Residue replacements in a minibinder against a Rhizobium VbhA domain protein

The starting design was an 82-residue minibinder that laid its first helix across a mostly helical surface of the target, an antitoxin VbhA domain-containing protein from Rhizobium.

Target sequence: MSIEGRRAIIARAFNRAKEVGLPLEGSAEFESWLEEWAKGDIDIPILRRRYVELLRARDIAWRNRHVLVE

Starting design: MSPLLRSFAMVSLLIKAIAEEYRRGGGRAPFLPVSFEEFLEDLRRRIREFLREVKETSSEEDLKIAEALVEKLVREVFFEEQ

Structure prediction before any mutation:
Amino acid sequence: MSIEGRRAIIARAFNRAKEVGLPLEGSAEFESWLEEWAKGDIDIPILRRRYVELLRARDIAWRNRHVLVE
Amino acid sequence: MSPLLRSFAMVSLLIKAIAEEYRRGGGRAPFLPVSFEEFLEDLRRRIREFLREVKETSSEEDLKIAEALVEKLVREVFFEEQ
Repeated sequence: MSIEGRRAIIARAFNRAKEVGLPLEGSAEFESWLEEWAKGDIDIPILRRRYVELLRARDIAWRNRHVLVE
Repeated sequence: MSPLLRSFAMVSLLIKAIAEEYRRGGGRAPFLPVSFEEFLEDLRRRIREFLREVKETSSEEDLKIAEALVEKLVREVFFEEQ
């Protein structure tokens, strides 16, 4: 299995996102998960589930710091 | 967008890049774990599961957004639109 082949796929996805102006997830966590995928340690469904959980945790943390007015 | 929608949109970029890799190799990508046909079949299942989850957990407006994201991904991966 070629880790470099998978890393090239990741690079193409990021370049496409830049071309279309889609904001990229730049967190250390997400980058670590992409590397795990490149190594064959996780699959795409696991990556997506982890990312959903990260985004949900950010929403909760934001709400806790910003007590809603009213 | 909700976490469910944002995660799908981001991962869709990787899915499209994978599909492009298979097509660049004439339907073959030896460093990927499955055949192109199995990749496409698995993607269909994941799309159905995604839409079900959005329908069960999210607003009708979010479902419309999810369907648009799926339509774009399907066009790009299954029908080779650019």

All structures and effects described here were computed, and none was confirmed by experiment.

Near the beginning of helix 1, binder Ser7 sat against target Tyr51 and Val52. Binder Met10, Leu13, Leu14, Ala17 and Ile18 continued along a largely hydrophobic surface, and binder Glu20 and Glu21 formed salt bridges with target Arg16 and Arg12, respectively. The following loop lay against the target's N-terminal region, while helix 2 reached target Pro45 and Arg48.

(1) The Ser7 to Glu variant was predicted to bind far less tightly than the starting design, which was retained. The serine had rested against target Tyr51 and Val52, but with glutamate the binder could not be placed reliably. A longer, charged side chain probably fitted poorly against these largely nonpolar neighbors.

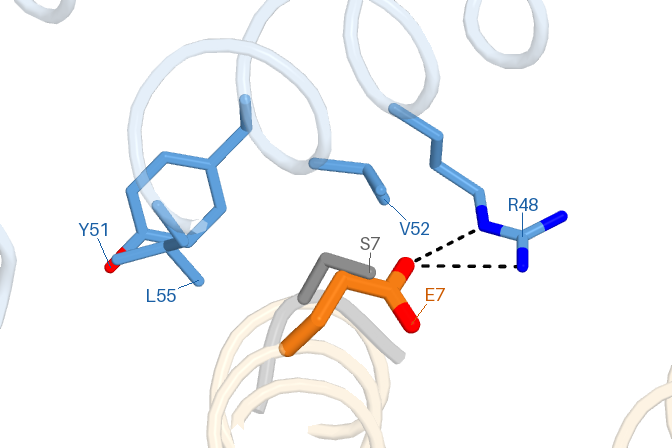
Binder Ser7 to Glu, with the old side chain in gray, the new one in orange, and target Arg48, Tyr51, Val52 and Leu55 in blue. These views use one predicted model apiece and draw its polar contacts as dashes; some don't hold up in repeat predictions, and the text doesn't count them.

(2) When Arg46 to Glu was introduced in helix 2, predicted affinity climbed. The glutamate kept the arginine's contact with target Pro45 and added a salt bridge to target Arg48. Exchanging a positive charge for a negative one beside that arginine plausibly accounted for the gain. The replacement was carried forward.

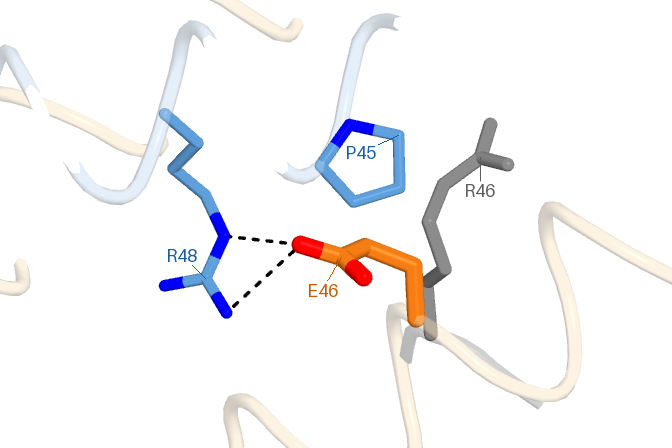
Binder Arg46 to Glu, with target Pro45 and Arg48.

(3) According to the prediction, Leu13 to Phe in helix 1 likely enhanced binding over the best design so far. Leucine had touched target Ala17 and Leu22, and phenylalanine also reached target Ala13, Arg16 and Val20, suggesting that the broad ring covered this patch more fully. Elsewhere, binder Met10 gained target Phe14 and binder Ala17 and Glu20 made polar contacts with target Arg12, although binder Ile18 lost target Ile9. Phe13 was kept alongside Glu46.

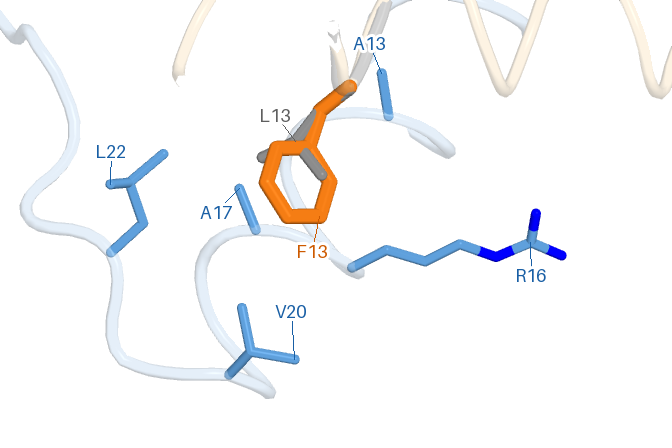
Binder Leu13 to Phe, with target Ala13, Arg16, Ala17, Val20 and Leu22.

(4) Phe50 to Tyr in helix 2 was evaluated, and its predicted effect on binding was neutral. Either ring only grazed target Arg48, so the added hydroxyl apparently had little to offer. New salt bridges from binder Glu46 and Glu53 to target Arg49 and Arg56 brought no evident benefit, and Phe50 stayed.

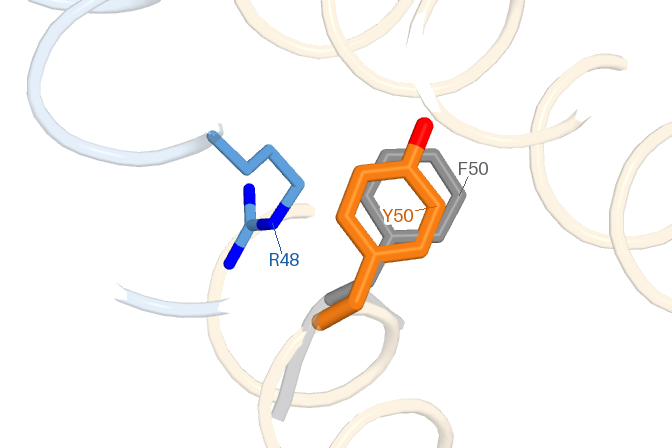
Binder Phe50 to Tyr, with target Arg48.

(5) Put simply, Leu14 to Tyr made the modelled binder hold the target less tightly. In the middle of helix 1, leucine had nestled among target Ile10, Ala13, Trp37 and Ile44. Tyrosine kept the first two but exchanged the others for target Phe30 and Leu34, while binder Met10 and Phe13 lost some packing. The larger, more polar ring seemed to unsettle its neighbors, and Leu14 was retained.

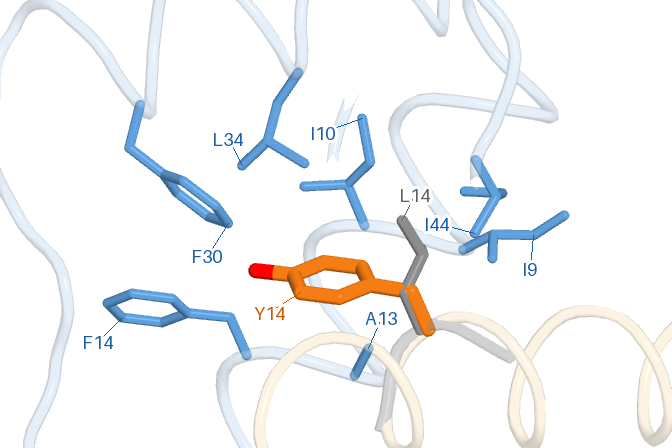
Binder Leu14 to Tyr, with target Ile9, Ile10, Ala13, Phe14, Phe30, Leu34 and Ile44.

(6) The Met10 to Glu variant was predicted to bind about as tightly as the best design so far. Methionine had reached from helix 1 to target Phe14, Leu22, Leu24, Phe30 and Tyr51. Glutamate kept only Leu24 and Tyr51 of these, but hydrogen-bonded to that tyrosine and to the backbone of target Glu25. Binder Arg6 also moved its salt bridge from target Asp59 to Glu25. Polar contacts may have offset the lost packing, and the variant was not adopted.

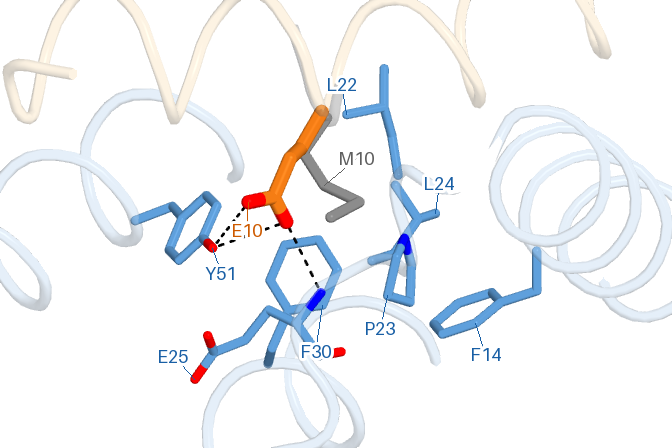
Binder Met10 to Glu, with target Phe14, Leu22, Pro23, Leu24, Glu25, Phe30 and Tyr51.

(7) With binder Arg6 to Gln in helix 1, computed affinity was preserved. Glutamine still leaned on target Leu55 but gave up the salt bridge to target Asp59, and binder Ala17 and Glu20 lost their links to target Arg12. These polar contacts therefore appeared dispensable. The arginine remained.

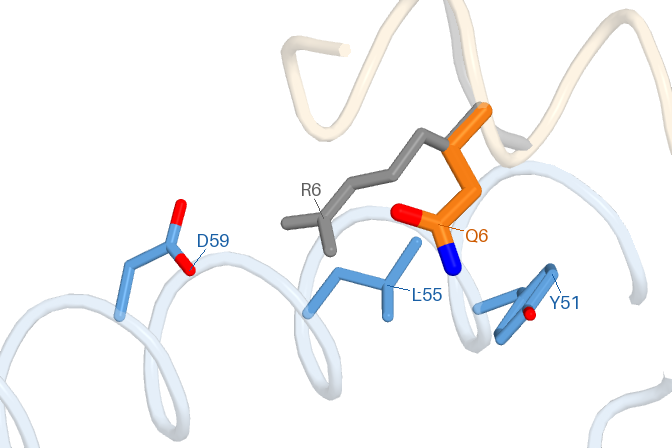
Binder Arg6 to Gln, with target Tyr51, Leu55 and Asp59.

(8) As modelled, Leu32 to Gln in the loop likely had no effect on binding. Packing against target Arg6, Ile9 and Trp37 gave way to a hydrogen bond with that same arginine, apparently an even exchange. The replacement was not carried forward.

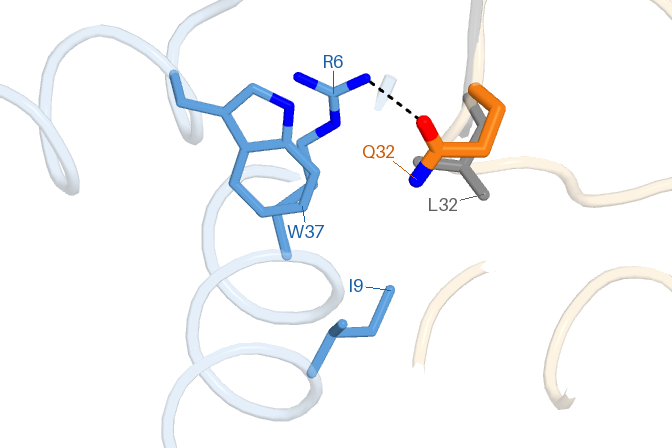
Binder Leu32 to Gln, with target Arg6, Ile9 and Trp37.

(9) Ser7 to Tyr, Glu21 to Asp and Arg24 to Glu were evaluated together in helix 1, and the prediction was strongly unfavorable. Previously, the serine had met target Tyr51 and Val52, the glutamate had touched target Ile9 and paired with target Arg12, and binder Arg24 had sat near that same positive charge. No dependable arrangement emerged for the variant, which was discarded. Bulk at position 7 was a plausible cause, given the first variant, but this result could not separate the replacements.

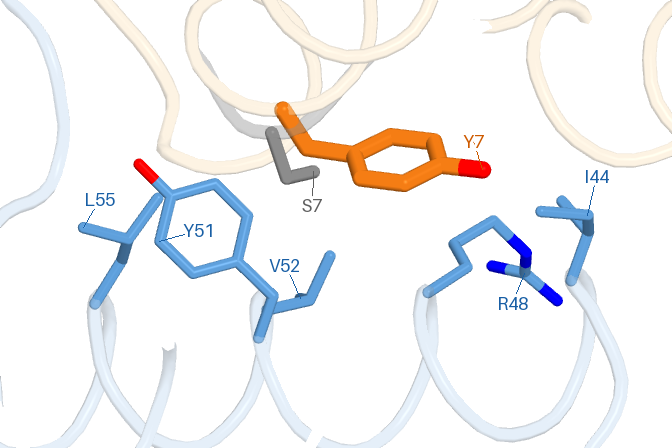
Binder Ser7 to Tyr, with target Ile44, Arg48, Tyr51, Val52 and Leu55.

(10) In short, Phe13 to Glu left the binder predicted to hold the target much as before. Glutamate lost the ring's contacts with target Ala13, Val20 and Leu22, but stayed against target Arg16 and Ala17 and formed a salt bridge with the arginine. Binder Ala9 took up contact with target Leu22. Charge pairing thus seemed a workable alternative to aromatic coverage, although Phe13 was retained.

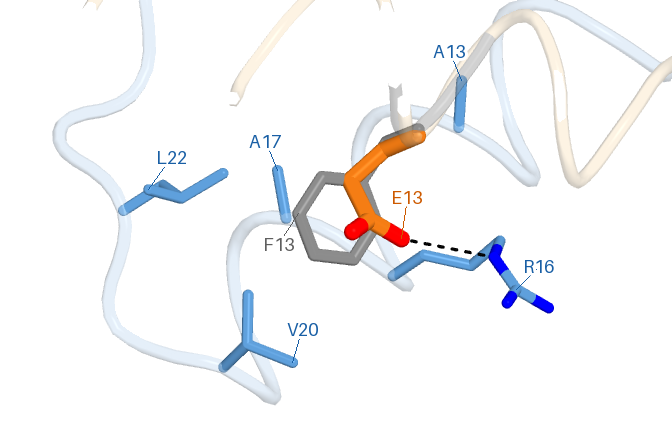
Binder Phe13 to Glu, with target Ala13, Arg16, Ala17, Val20 and Leu22.

(11) The variant with Ser7 to Tyr alone was predicted to bind far less tightly than the best design so far, and was discarded. Its position on the target was unresolved, probably because the serine's place against target Tyr51 and Val52 had no room for a ring. This replacement was enough to reproduce the failure of variant 9, leaving the effects of the other two unknown.

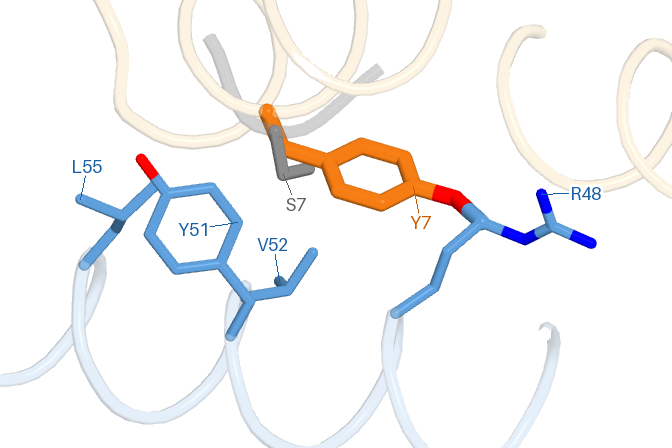
Binder Ser7 to Tyr, with target Arg48, Tyr51, Val52 and Leu55.

(12) When binder Ala17 to Trp was made in helix 1, predicted affinity fell sharply. Alanine had sat against target Ala13, with a backbone hydrogen bond to target Arg12. Tryptophan packed against target Arg12, Ala13 and Arg16, but binder Met10 lost target Phe14 and Leu22, and binder Phe13 lost target Val20. The bulky indole may have wedged the helix out of its close fit. The alanine was kept.

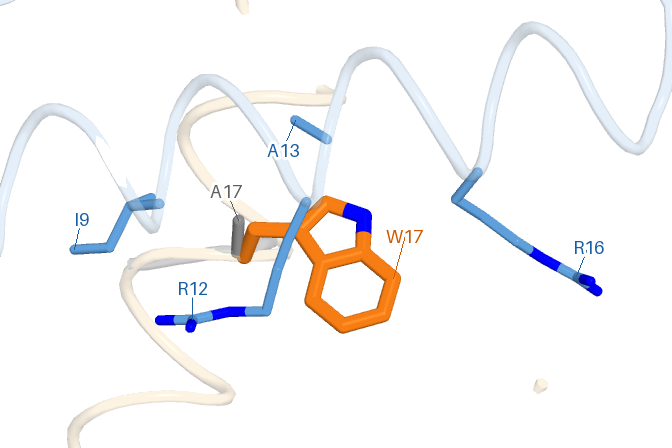
Binder Ala17 to Trp, with target Ile9, Arg12, Ala13 and Arg16.

(13) By the prediction, Leu4 to Lys, Ile18 to Val and Pro33 to Trp together likely left binding unchanged. In helix 1, lysine preserved the contact with target Val52, while the shorter valine kept target Trp37 but lost target Ile44. In the loop, where proline had only brushed target Arg6, tryptophan lay against target Arg6, Lys39 and Gly40. Gains and losses may have cancelled, and none of the replacements was adopted.

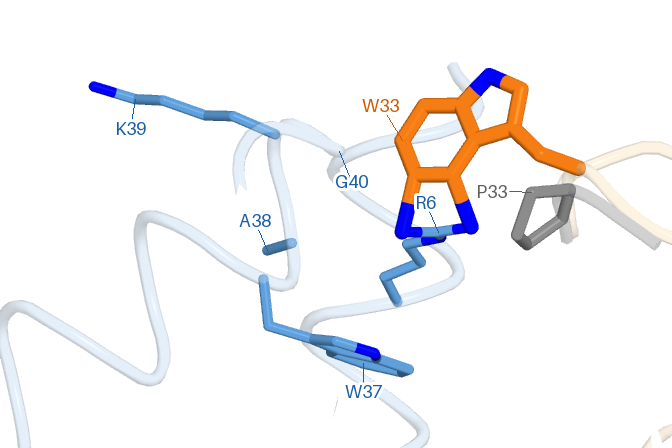
Binder Pro33 to Trp, with target Arg6, Trp37, Ala38, Lys39 and Gly40.

(14) Binder Arg6 to Leu, Ile18 to Phe and Arg24 to Ala were assessed jointly, and the computed effect was strongly unfavorable. Leucine kept target Leu55 without the salt bridge to target Asp59, and alanine removed a like charge near target Arg12. Phenylalanine added target Ile9 to the isoleucine's contacts with target Trp37 and Ile44, both of which binder Leu14 lost. Crowding of Leu14 by the ring was a possible explanation, though no replacement was isolated. The variant was discarded.

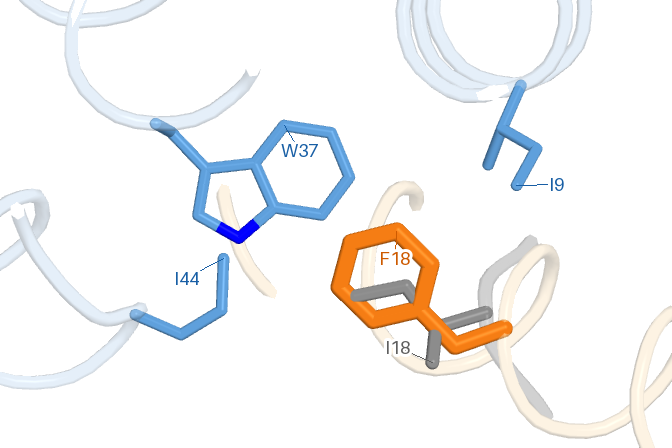
Binder Ile18 to Phe, with target Ile9, Trp37 and Ile44.

(15) Taken together, Ser7 to Ala, Phe31 to Asp and Glu80 to Gly made the modelled binder hold the target more tightly. Alanine kept the serine's contacts with target Tyr51 and Val52, where a small nonpolar group may have been better suited. In the loop, aspartate gave up the ring's packing against target Arg6 and Ile9 but kept its other contacts and added a hydrogen bond to the backbone of target Ser2. Neither residue at position 80 contacted the target consistently. The gain could not be assigned to any one replacement, and all three were carried forward.

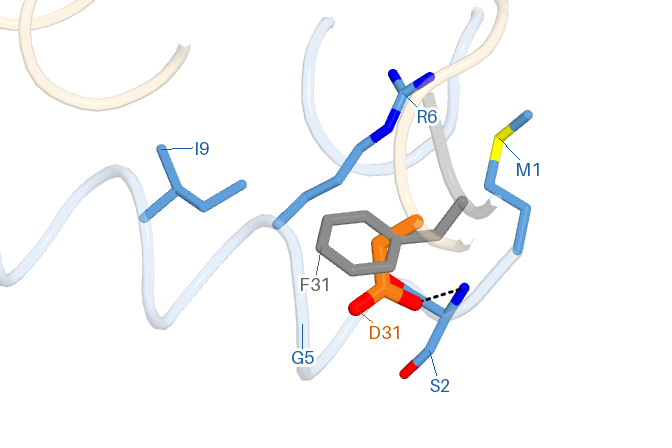
Binder Phe31 to Asp, with target Met1, Ser2, Gly5, Arg6 and Ile9.

(16) The variant combining Leu4 to Glu, Phe8 to Val and Val11 to Gln in helix 1 was predicted to bind far less tightly than the best design so far. Glutamate kept target Val52 and paired with target Arg56, while position 8 still only skimmed target Arg48. Glutamine kept Val11's contact with that arginine and hydrogen-bonded to the backbone of target Leu47. However, binder Met10 lost target Phe30, and binder Glu53 lost its salt bridge to target Arg48. These contacts did not clearly explain so large a decline. The variant was set aside.

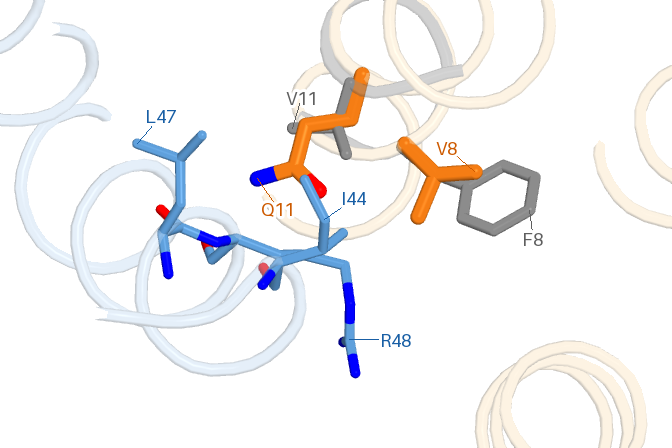
Binder Val11 to Gln and Phe8 to Val, with target Ile44, Leu47 and Arg48.

(17) When Met10 to Lys, Glu20 to Trp and Pro33 to Tyr were combined, predicted affinity dropped steeply. The original residues had respectively occupied the hydrophobic patch around target Phe14 and Phe30, paired with target Arg16, and rested on target Arg6. The variant had no reliable placement and was discarded. A positive charge in the patch, the missing salt bridge or the added bulk could each have contributed.

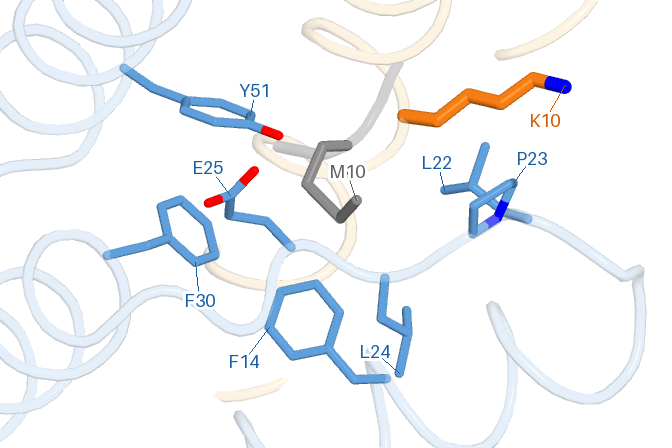
Binder Met10 to Lys, with the variant laid onto the earlier design's pose beside target Phe14, Leu22, Pro23, Leu24, Glu25, Phe30 and Tyr51.

The best design overall was variant 15, which carried Ser7 to Ala, Leu13 to Phe, Phe31 to Asp, Arg46 to Glu and Glu80 to Gly. It was predicted to bind far better than the starting design, and its interface was modelled with confidence.

Final design: MSPLLRAFAMVSFLIKAIAEEYRRGGGRAPDLPVSFEEFLEDLRREIREFLREVKETSSEEDLKIAEALVEKLVREVFFGEQ

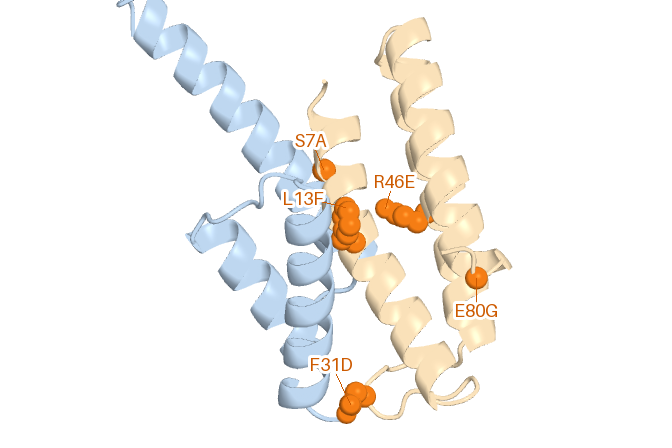
The whole final complex, with the target in pale blue, the binder in pale orange, and side chains that differ from the start as orange spheres.

The predictions favored a binder whose first helix carried the interface with side chains sized to the target surface. On the binder, this meant small residues at positions 7 and 17, leucine at 14, and aliphatic residues at 11 and 18, although those last two were varied only in combinations. Position 13 did better with phenylalanine than with leucine. Glutamate could stand in for Phe13 or Met10, in each case finding a polar partner.

Around this core, the favored design set binder Glu20, Glu21, Glu46 and Glu53 against the target's arginines, with the clearest support for Glu46 beside target Arg48. The binder's loop accepted polar residues at 31 and 32 that hydrogen-bonded to the target. The predictions disfavored glutamate or tyrosine at 7, tyrosine at 14 and tryptophan at 17, and suggested that new contacts were of little use when added bulk disturbed the packing of binder Met10, Phe13 and Leu14.